# Shaping a helical minibinder against a DUF6057 family protein

The target is a DUF6057 family protein from Parabacteroides, possibly just one domain of it.

Target sequence: MEENPLNKAALDYTIGTLLLSKDLPAIKTFVERFSGTEVLPALPEPLQQAVISYAEHDPEYCRKYGVTDKVLSEFSIFKQRVLGLRHARQNVATGIADYQPTFWYYLILSK

Starting design: MSKKSKFYKKNEKFMKYLEKFFGPEPVEAFAEGMDEALEKDGESIKEFPNKVLNKFFGIPKKKQ

Predicted complex (target, then binder):
Amino acid sequence: MEENPLNKAALDYTIGTLLLSKDLPAIKTFVERFSGTEVLPALPEPLQQAVISYAEHDPEYCRKYGVTDKVLSEFSIFKQRVLGLRHARQNVATGIADYQPTFWYYLILSK
Amino acid sequence: MSKKSKFYKKNEKFMKYLEKFFGPEPVEAFAEGMDEALEKDGESIKEFPNKVLNKFFGIPKKKQ
């Protein structure tokens, strides 16, 4: 009832396109409109990572829109590692290569 | 094969991560769409990462 295959395919295409285009303002509008509804009852993990990216350190906002404490904690670790690498003047891409399967790495380092 | 997309190969670990949530067919379609968009208009895709880097992590904006 919540979704049929055509509606899910359109939703997935919209989410995937927004993530790959890195369109954070559009992601924000999309999440604020649809999060918690029958269309989007839960955020897939890559979308949670995007919410953190545009929320600029607002964890209460992130929790409101469905970001889990696990993802918030992972972001804190990721951020501290990036800042530490920059402070030490070390290569960020190499130092966070283990984050390649995240939206955060894609956002910062993909072209 | 669909997994030969230039964009997919360039971002392979992220693409495989997305497949866990969307399945392989939609992700390859996304990647092929990105190949086409980058060949046609890469401007908007490239400028957004620099704004995020500068604002979110304090990295200098003048990469652009």
């Amino acid at each position: 009832m919540e979704e049929n295959p055509l509606n899910k395919a359109a939703l997935d295409y919209t989410i995937g396109t927004l993530l790959l285009s890195k369109d954070l303002p559009a992601i924000k509008t999309f999440v604020e409109r649809f999060s918690g509804t029958e269309v989007l009852p839960a955020l897939p993990e890559p979308l949670q990572q995007a919410v953190i990216s545009y929320a600029e350190h607002d964890p209460e906002y992130c929790r409101k829109y469905g970001v889990t404490d696990k993802v918030l904690s992972e972001f804190s670790i990721f951020k501290q590692r990036v800042l530490g690498l920059r402070h030490a003047r070390q290569n960020v891409a190499t130092g966070i290569a283990d984050y390649q399967p995240t939206f955060w790495y894609y956002l910062i380092l993909s072209k | 094969m669909s997994k030969k997309s230039k964009f997919y190969k360039k971002n392979e670990k992220f693409m495989k991560y997305l497949e866990k949530f969307f399945g392989p067919e939609p992700v390859e379609a996304f990647a092929e769409g990105m190949d086409e968009a980058l060949e046609k208009d890469g401007e908007s895709i490239k400028e957004f990462p620099n704004k995020v880097l500068n604002k979110f992590f304090g990295i200098p904006k003048k990469k652009q």

The binder has 64 residues and three helices. In its first helix, Phe14 lies against the target's Leu20, Thr102, Phe103 and Tyr106, while Tyr17 hydrogen-bonds to the target's Glu45 and Gln49. The second helix covers the target's helix around Gly16 and Leu20, and the third reaches toward the target's Phe75 and Ile108. All structures here, and all verdicts on binding, come from computation rather than measurement.

Each variant is built on, and compared with, the best design so far. Changed residues always belong to the binder.

## The first helix and its neighbours

Problem: What does phenylalanine in place of Lys13 do?

Solution: The change is predicted to be neutral and is not kept. Both side chains rest against the target's Gln100, so the ring finds no new partner.

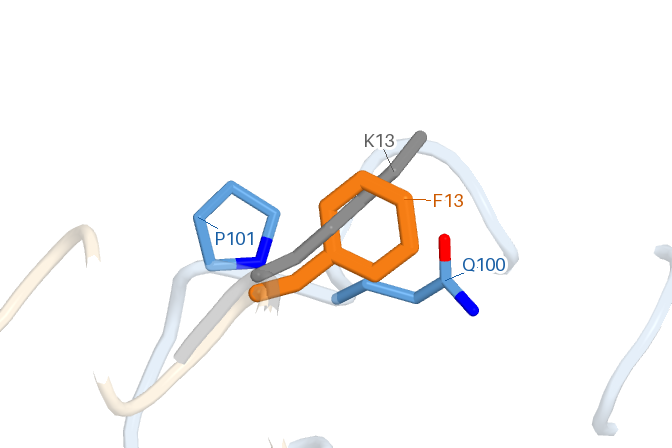
Phenylalanine in place of Lys13 near the target's Gln100 and Pro101, with the old side chain gray, the new one orange and target residues blue. Here and below, any dashes link polar atoms that lie close in one sampled model; the text follows the consensus of the predictions, so the two can differ.

Problem: What about leucine in place of Phe7, valine in place of Ala31 and phenylalanine in place of Met34?

Solution: Predicted binding is much weaker, and no reliable pose emerges. All three original residues lie by the target's Leu20, Ala31 only grazing it. Reshuffling bulk around that leucine may spoil the fit.

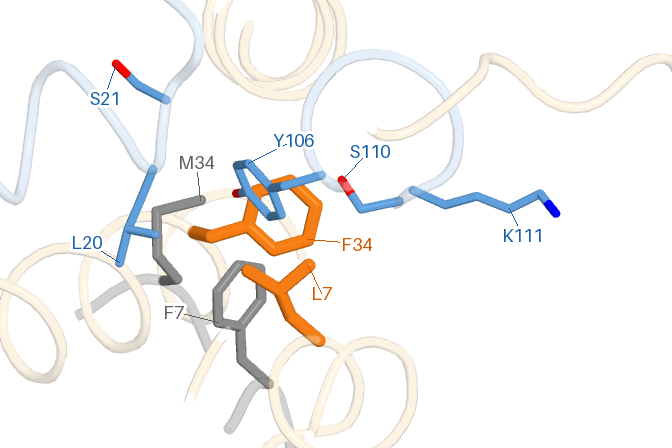
Phenylalanine in place of Met34 and leucine in place of Phe7, overlaid on the earlier pose near the target's Leu20 and Tyr106.

Problem: How do arginine in place of Lys13, arginine in place of Lys55 and leucine in place of Phe56 fare?

Solution: Predicted binding is about the same, and none is kept. Arg13 adds a hydrogen bond to the target's Gln100, while positions 55 and 56 lose steady contact.

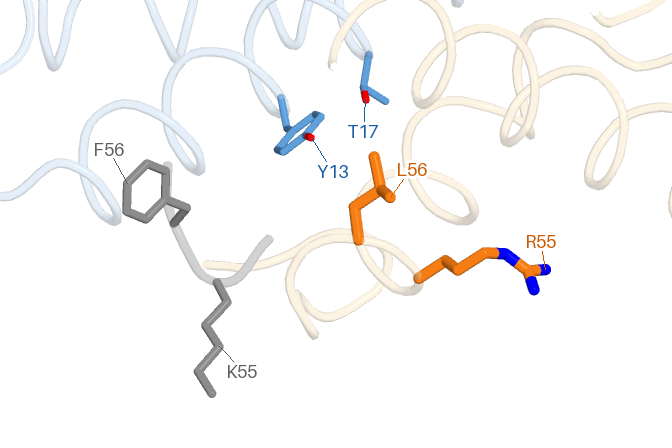
Leucine in place of Phe56 and arginine in place of Lys55 near the target's Tyr13 and Thr17, with the old binder overlaid on the new pose.

## The aromatic contacts

Problem: Consider leucine in place of each of Phe21, Phe48 and Ile59. What follows?

Solution: The modelled interface deteriorates sharply, leaving the placement uncertain. Phe21 ordinarily covers the target's Pro44, Glu45 and Pro46, and Phe48 meets its Lys22. Flat rings stack well on prolines, which leucine may imitate poorly.

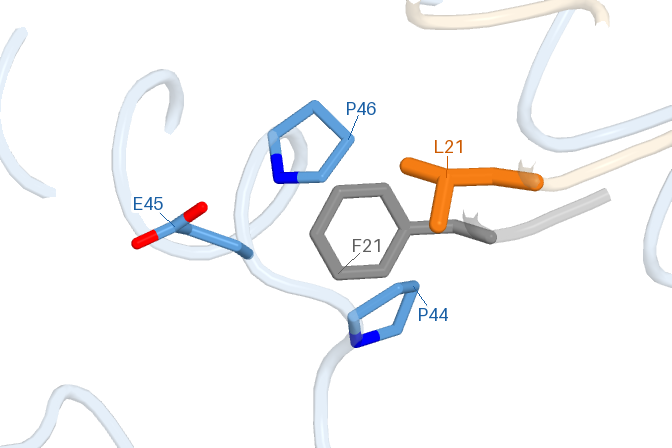
Leucine in place of Phe21 beside the target's Pro44, Glu45 and Pro46.

Problem: And arginine in place of Phe21, lysine in place of Phe48 and glutamine in place of Pro60?

Solution: This is a far poorer predicted binder, with no dependable pose. The same two rings disappear, and the chance of pairing arginine with the target's Glu45 apparently does not compensate. Pro60 has no steady contact to lose.

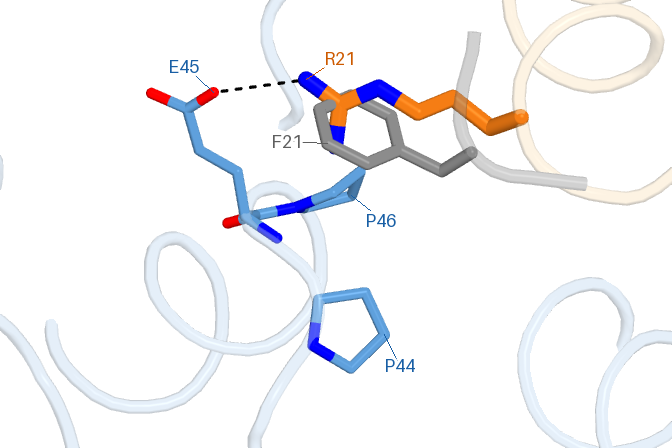
Arginine in place of Phe21 beside the target's Pro44, Glu45 and Pro46.

Problem: What does leucine in place of Phe56 do alone?

Solution: It is predicted to be neutral and is set aside. Contacts with the target's Ser53, Glu56 and Phe75 vanish, suggesting that they contribute little.

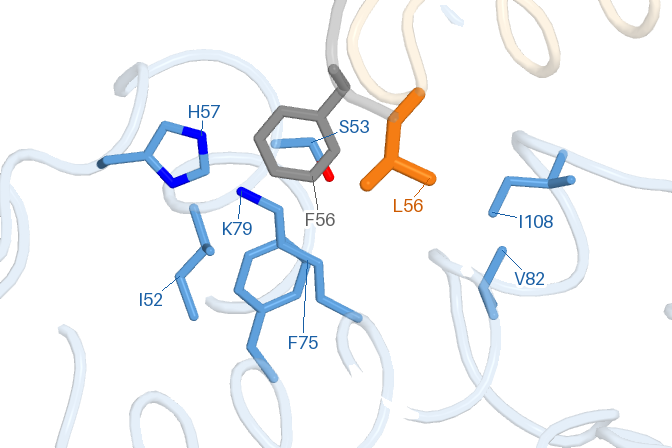
Leucine in place of Phe56 near the target's Ser53 and Phe75.

Problem: What comes of asparagine in place of Lys13, methionine in place of Phe21 and tyrosine in place of Phe30?

Solution: Predicted binding is weaker, and the pose is doubtful. The ring over the target's prolines goes again, while position 30 brings a hydroxyl to a largely nonpolar contact around the target's Gly16. Either could be costly.

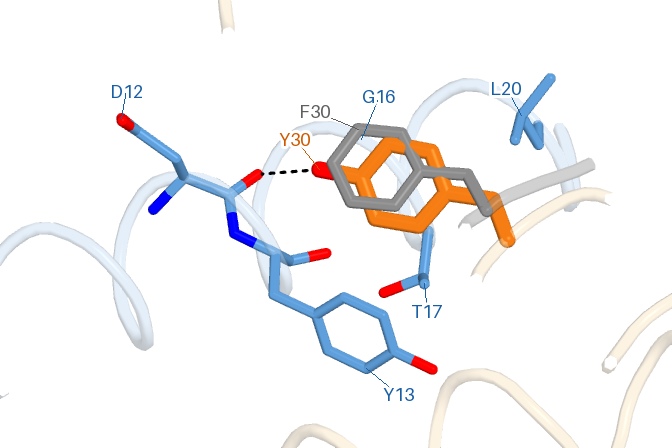
Tyrosine in place of Phe30 near the target's Asp12, Tyr13, Gly16 and Leu20.

Problem: How about glutamate in place of Leu18, methionine in place of Ala31 and tyrosine in place of Phe56?

Solution: The combination is predicted to be strongly deleterious, and its pose cannot be trusted. Leu18 normally touches the target's Pro46, where burying a charge is plausibly expensive, though the two bulkier replacements may also matter.

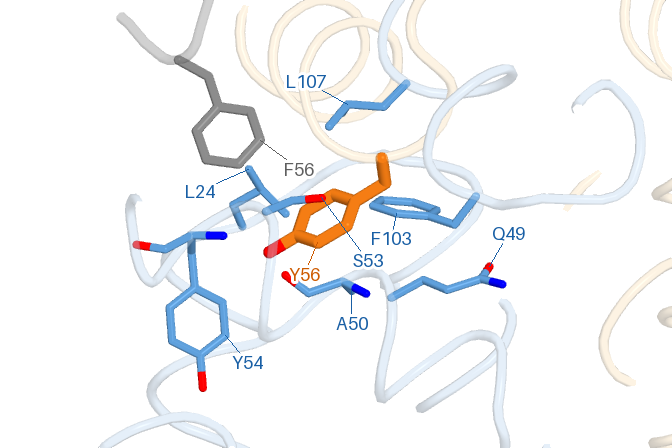
Tyrosine in place of Phe56, overlaid on the earlier pose near the target's Ser53, Tyr54 and Leu107.

Problem: What happens with tyrosine in place of Phe7, phenylalanine in place of Tyr17 and tyrosine in place of Leu53?

Solution: Predicted binding is far weaker, with no convincing placement. Phenylalanine lacks the hydroxyl that Tyr17 offers the target's Glu45 and Gln49. That is a likely cost, but two nonpolar contacts also acquire hydroxyls, so blame cannot be assigned.

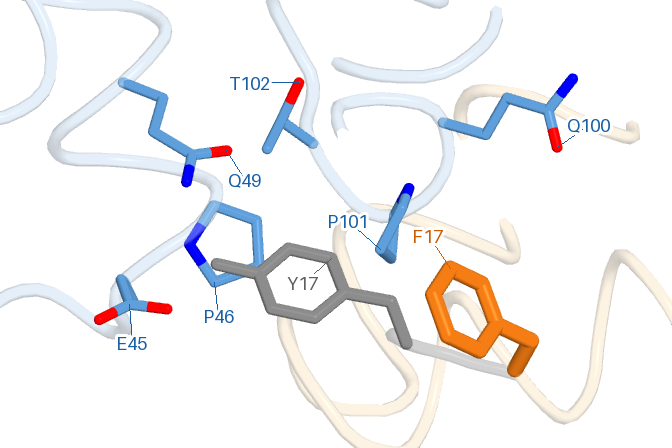
Phenylalanine in place of Tyr17, overlaid on the earlier pose near the target's Glu45, Pro46 and Gln49.

## The second and third helices

Problem: What do histidine in place of Lys13, isoleucine in place of Phe30 and methionine in place of Phe57 do together?

Solution: The modelled interface improves, making this the best design so far. His13 hydrogen-bonds to the target's Gln100. Ile30 trades the target's Asp12 for Thr17, keeping Tyr13, Gly16 and Leu20. The pose shifts, and Met57 lies on the target's Arg33 and Phe34, with a backbone hydrogen bond to Arg33, whereas Phe57 met its Lys79, Val82 and Ile108. A smaller residue at 30 may permit this reseating, but its effect is not isolated.

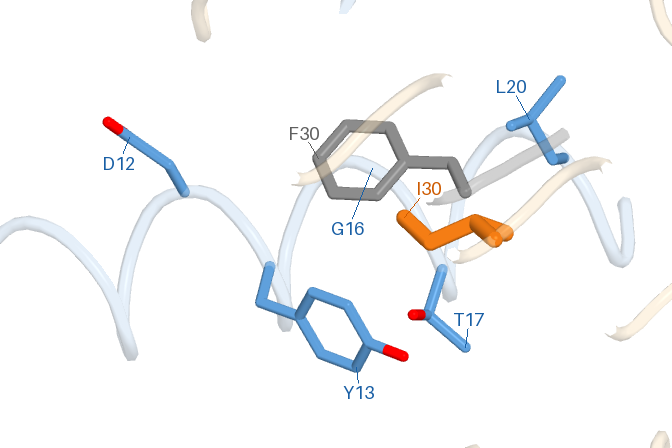
Isoleucine in place of Phe30 near the target's Tyr13, Gly16, Thr17 and Leu20.

Problem: What if phenylalanine returns in place of Met57?

Solution: Predicted binding hardly moves, and methionine stays. The ring finds the target's Leu11, Thr14 and Phe30 instead, so methionine seems unnecessary for the preceding gain.

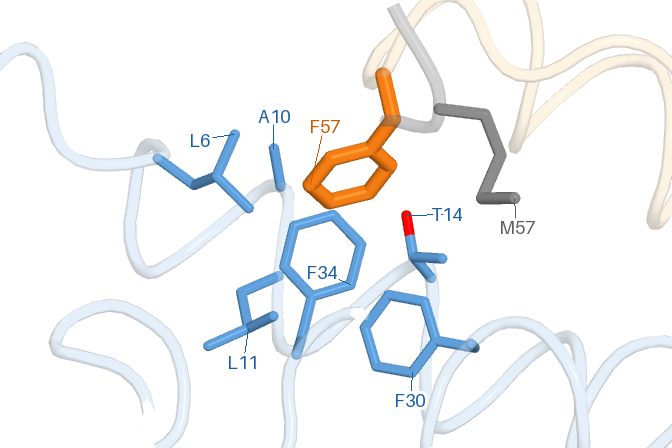
Phenylalanine in place of Met57 near the target's Leu11, Thr14 and Phe30, with the old binder overlaid on the new pose.

Problem: What does alanine in place of Pro49 do?

Solution: Predicted binding is much stronger, and the change is carried forward. Proline touches the target's Thr17 and Ser21, alanine only Thr17. Contacts elsewhere rearrange, with the binder's Phe7 and Phe14 gaining the target's Leu20 and Leu19 respectively. Alanine restores a backbone NH and takes less room, so the third helix may form or settle more readily.

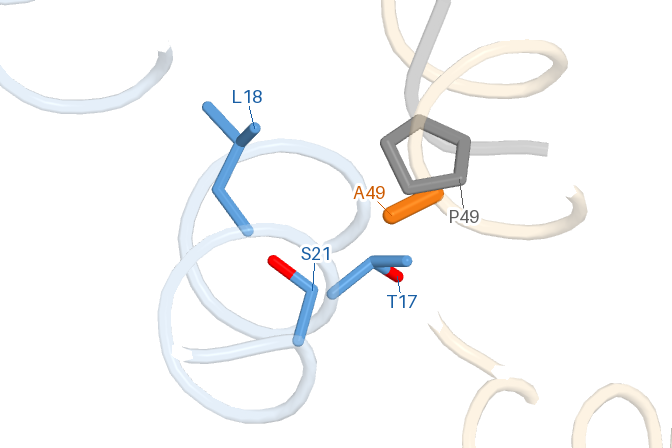
Alanine in place of Pro49 near the target's Thr17, Leu18 and Ser21.

Problem: How do threonine in place of Pro26, valine in place of Ile45 and tyrosine in place of Phe48 fare?

Solution: The set is predicted to be beneficial and joins the best design so far. Thr26 adds the target's Tyr13 to its Asp12 contact, and Val45 stays on the target's Ser21. Tyr48 remains against the target's Thr17 and gains a hydrogen bond to its Tyr13. Engaging that tyrosine may explain the improvement, though no change is tested alone.

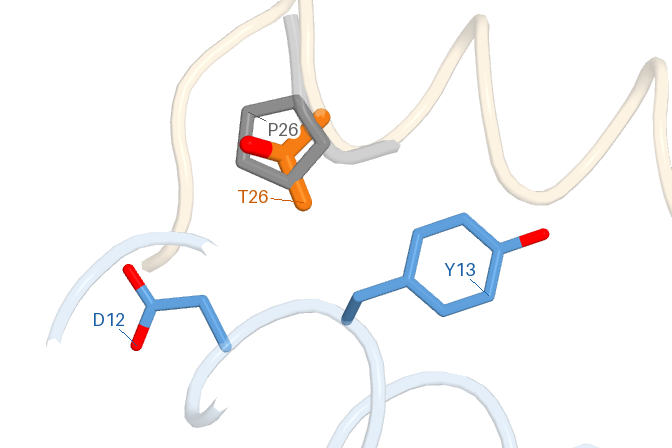
Threonine in place of Pro26 beside the target's Asp12 and Tyr13.

## Across the binder's inner and outer faces

Problem: What follows from lysine in place of Glu12?

Solution: The charge reversal is predicted to be neutral and is not adopted. Neither side chain steadily touches the target.

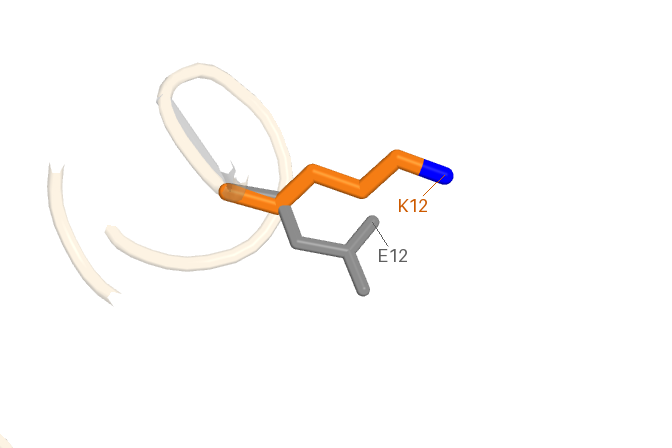
Lysine in place of Glu12, with no target residue close enough to show.

Problem: What about lysine in place of Glu25, isoleucine in place of Met34 and isoleucine in place of Lys61?

Solution: The modelled interface holds level, and none is kept. Positions 25 and 61 make no lasting contact. Ile34 keeps the target's Leu20 but loses Thr17, which the binder's Ile30 picks up, perhaps compensating.

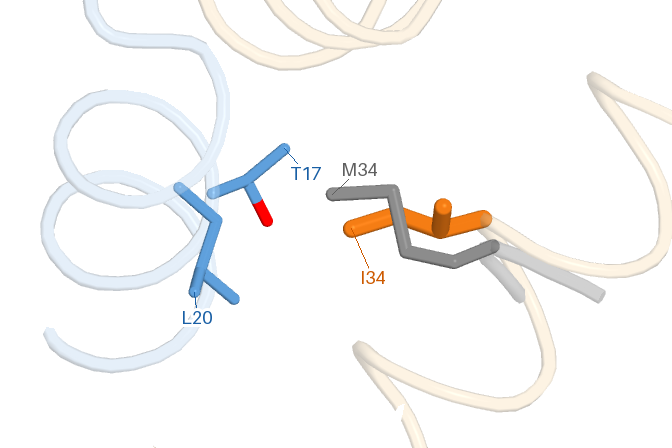
Isoleucine in place of Met34 near the target's Thr17 and Leu20.

Problem: What does glutamine in place of Met1 do?

Solution: Predicted binding is essentially unchanged, so methionine remains. This end of the chain has no steady target contact either way.

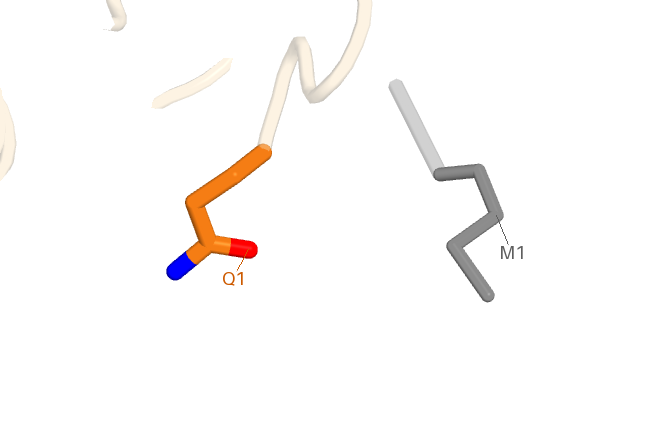
Glutamine in place of Met1, with the old binder overlaid on the new pose and no target residue nearby.

Problem: How does tryptophan in place of Phe14 fare?

Solution: It makes a much poorer predicted binder and is dropped. Tryptophan keeps the target's Leu20, Thr102, Phe103 and Tyr106 but exchanges Leu19 for Pro46. The binder's Tyr17 and Leu18 lose the target's Thr102 and Leu20 respectively, suggesting that the larger ring wedges its neighbours away.

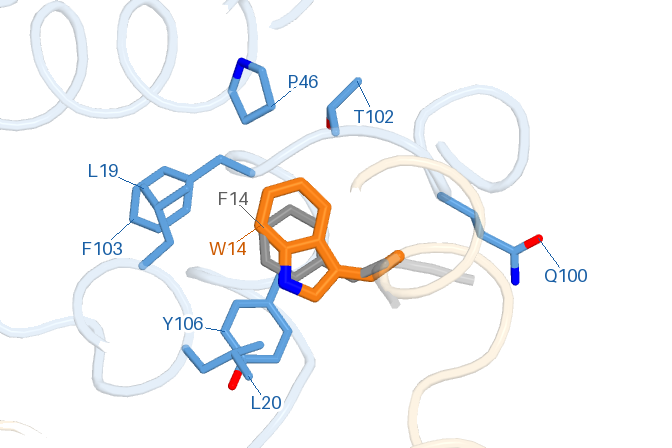
Tryptophan in place of Phe14 among the target's Leu19, Leu20, Pro46, Phe103 and Tyr106.

Problem: What comes of glutamine in place of Glu47?

Solution: Removing the charge is predicted to be neutral, and glutamate stays. Neither residue consistently reaches the target.

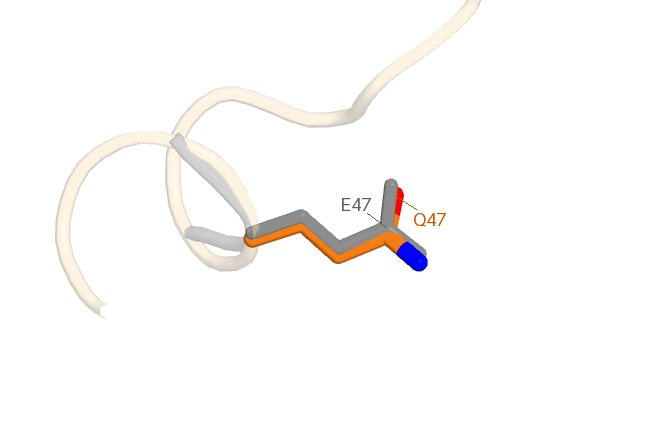
Glutamine in place of Glu47, with no target residue close enough to show.

## The whole interface

The best design overall carries His13, Thr26, Ile30, Val45, Tyr48, Ala49 and Met57. It has a confidently modelled interface and far stronger predicted binding than the start.

Final design: MSKKSKFYKKNEHFMKYLEKFFGPETVEAIAEGMDEALEKDGESVKEYANKVLNKFMGIPKKKQ

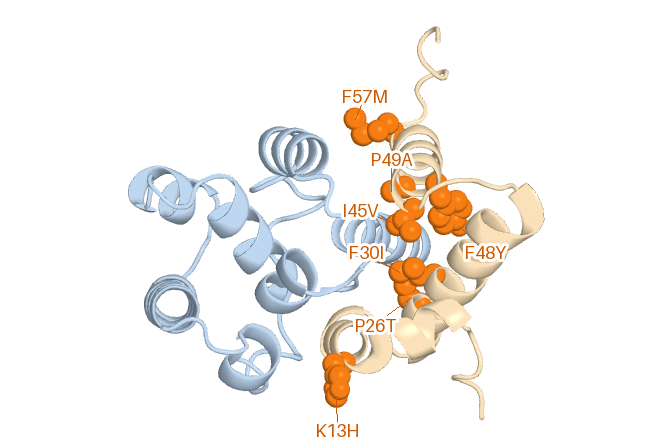
The final complex, with the target pale blue, the binder pale orange and side chains that differ from the start as orange spheres.

The predictions favor a first helix with phenylalanine at 14 against the target's Leu19, Leu20 and Phe103, tyrosine at 17 bonding to its Glu45 and Gln49, and nonpolar Leu18 and Phe21 over its Pro46. Of these, only position 14 is tested alone.

Along the target's helix from Asp12 to Ser21, they favor compact Thr26 and Ile30, a Tyr48 bonding to the target's Tyr13, and above all alanine at 49. Position 57 accepts either methionine or phenylalanine, and charge changes away from the interface matter little. The models argue against tryptophan at 14, proline at 49 and, less certainly, losing the ring at 21, removing the hydroxyl at 17 or placing a charge at 18.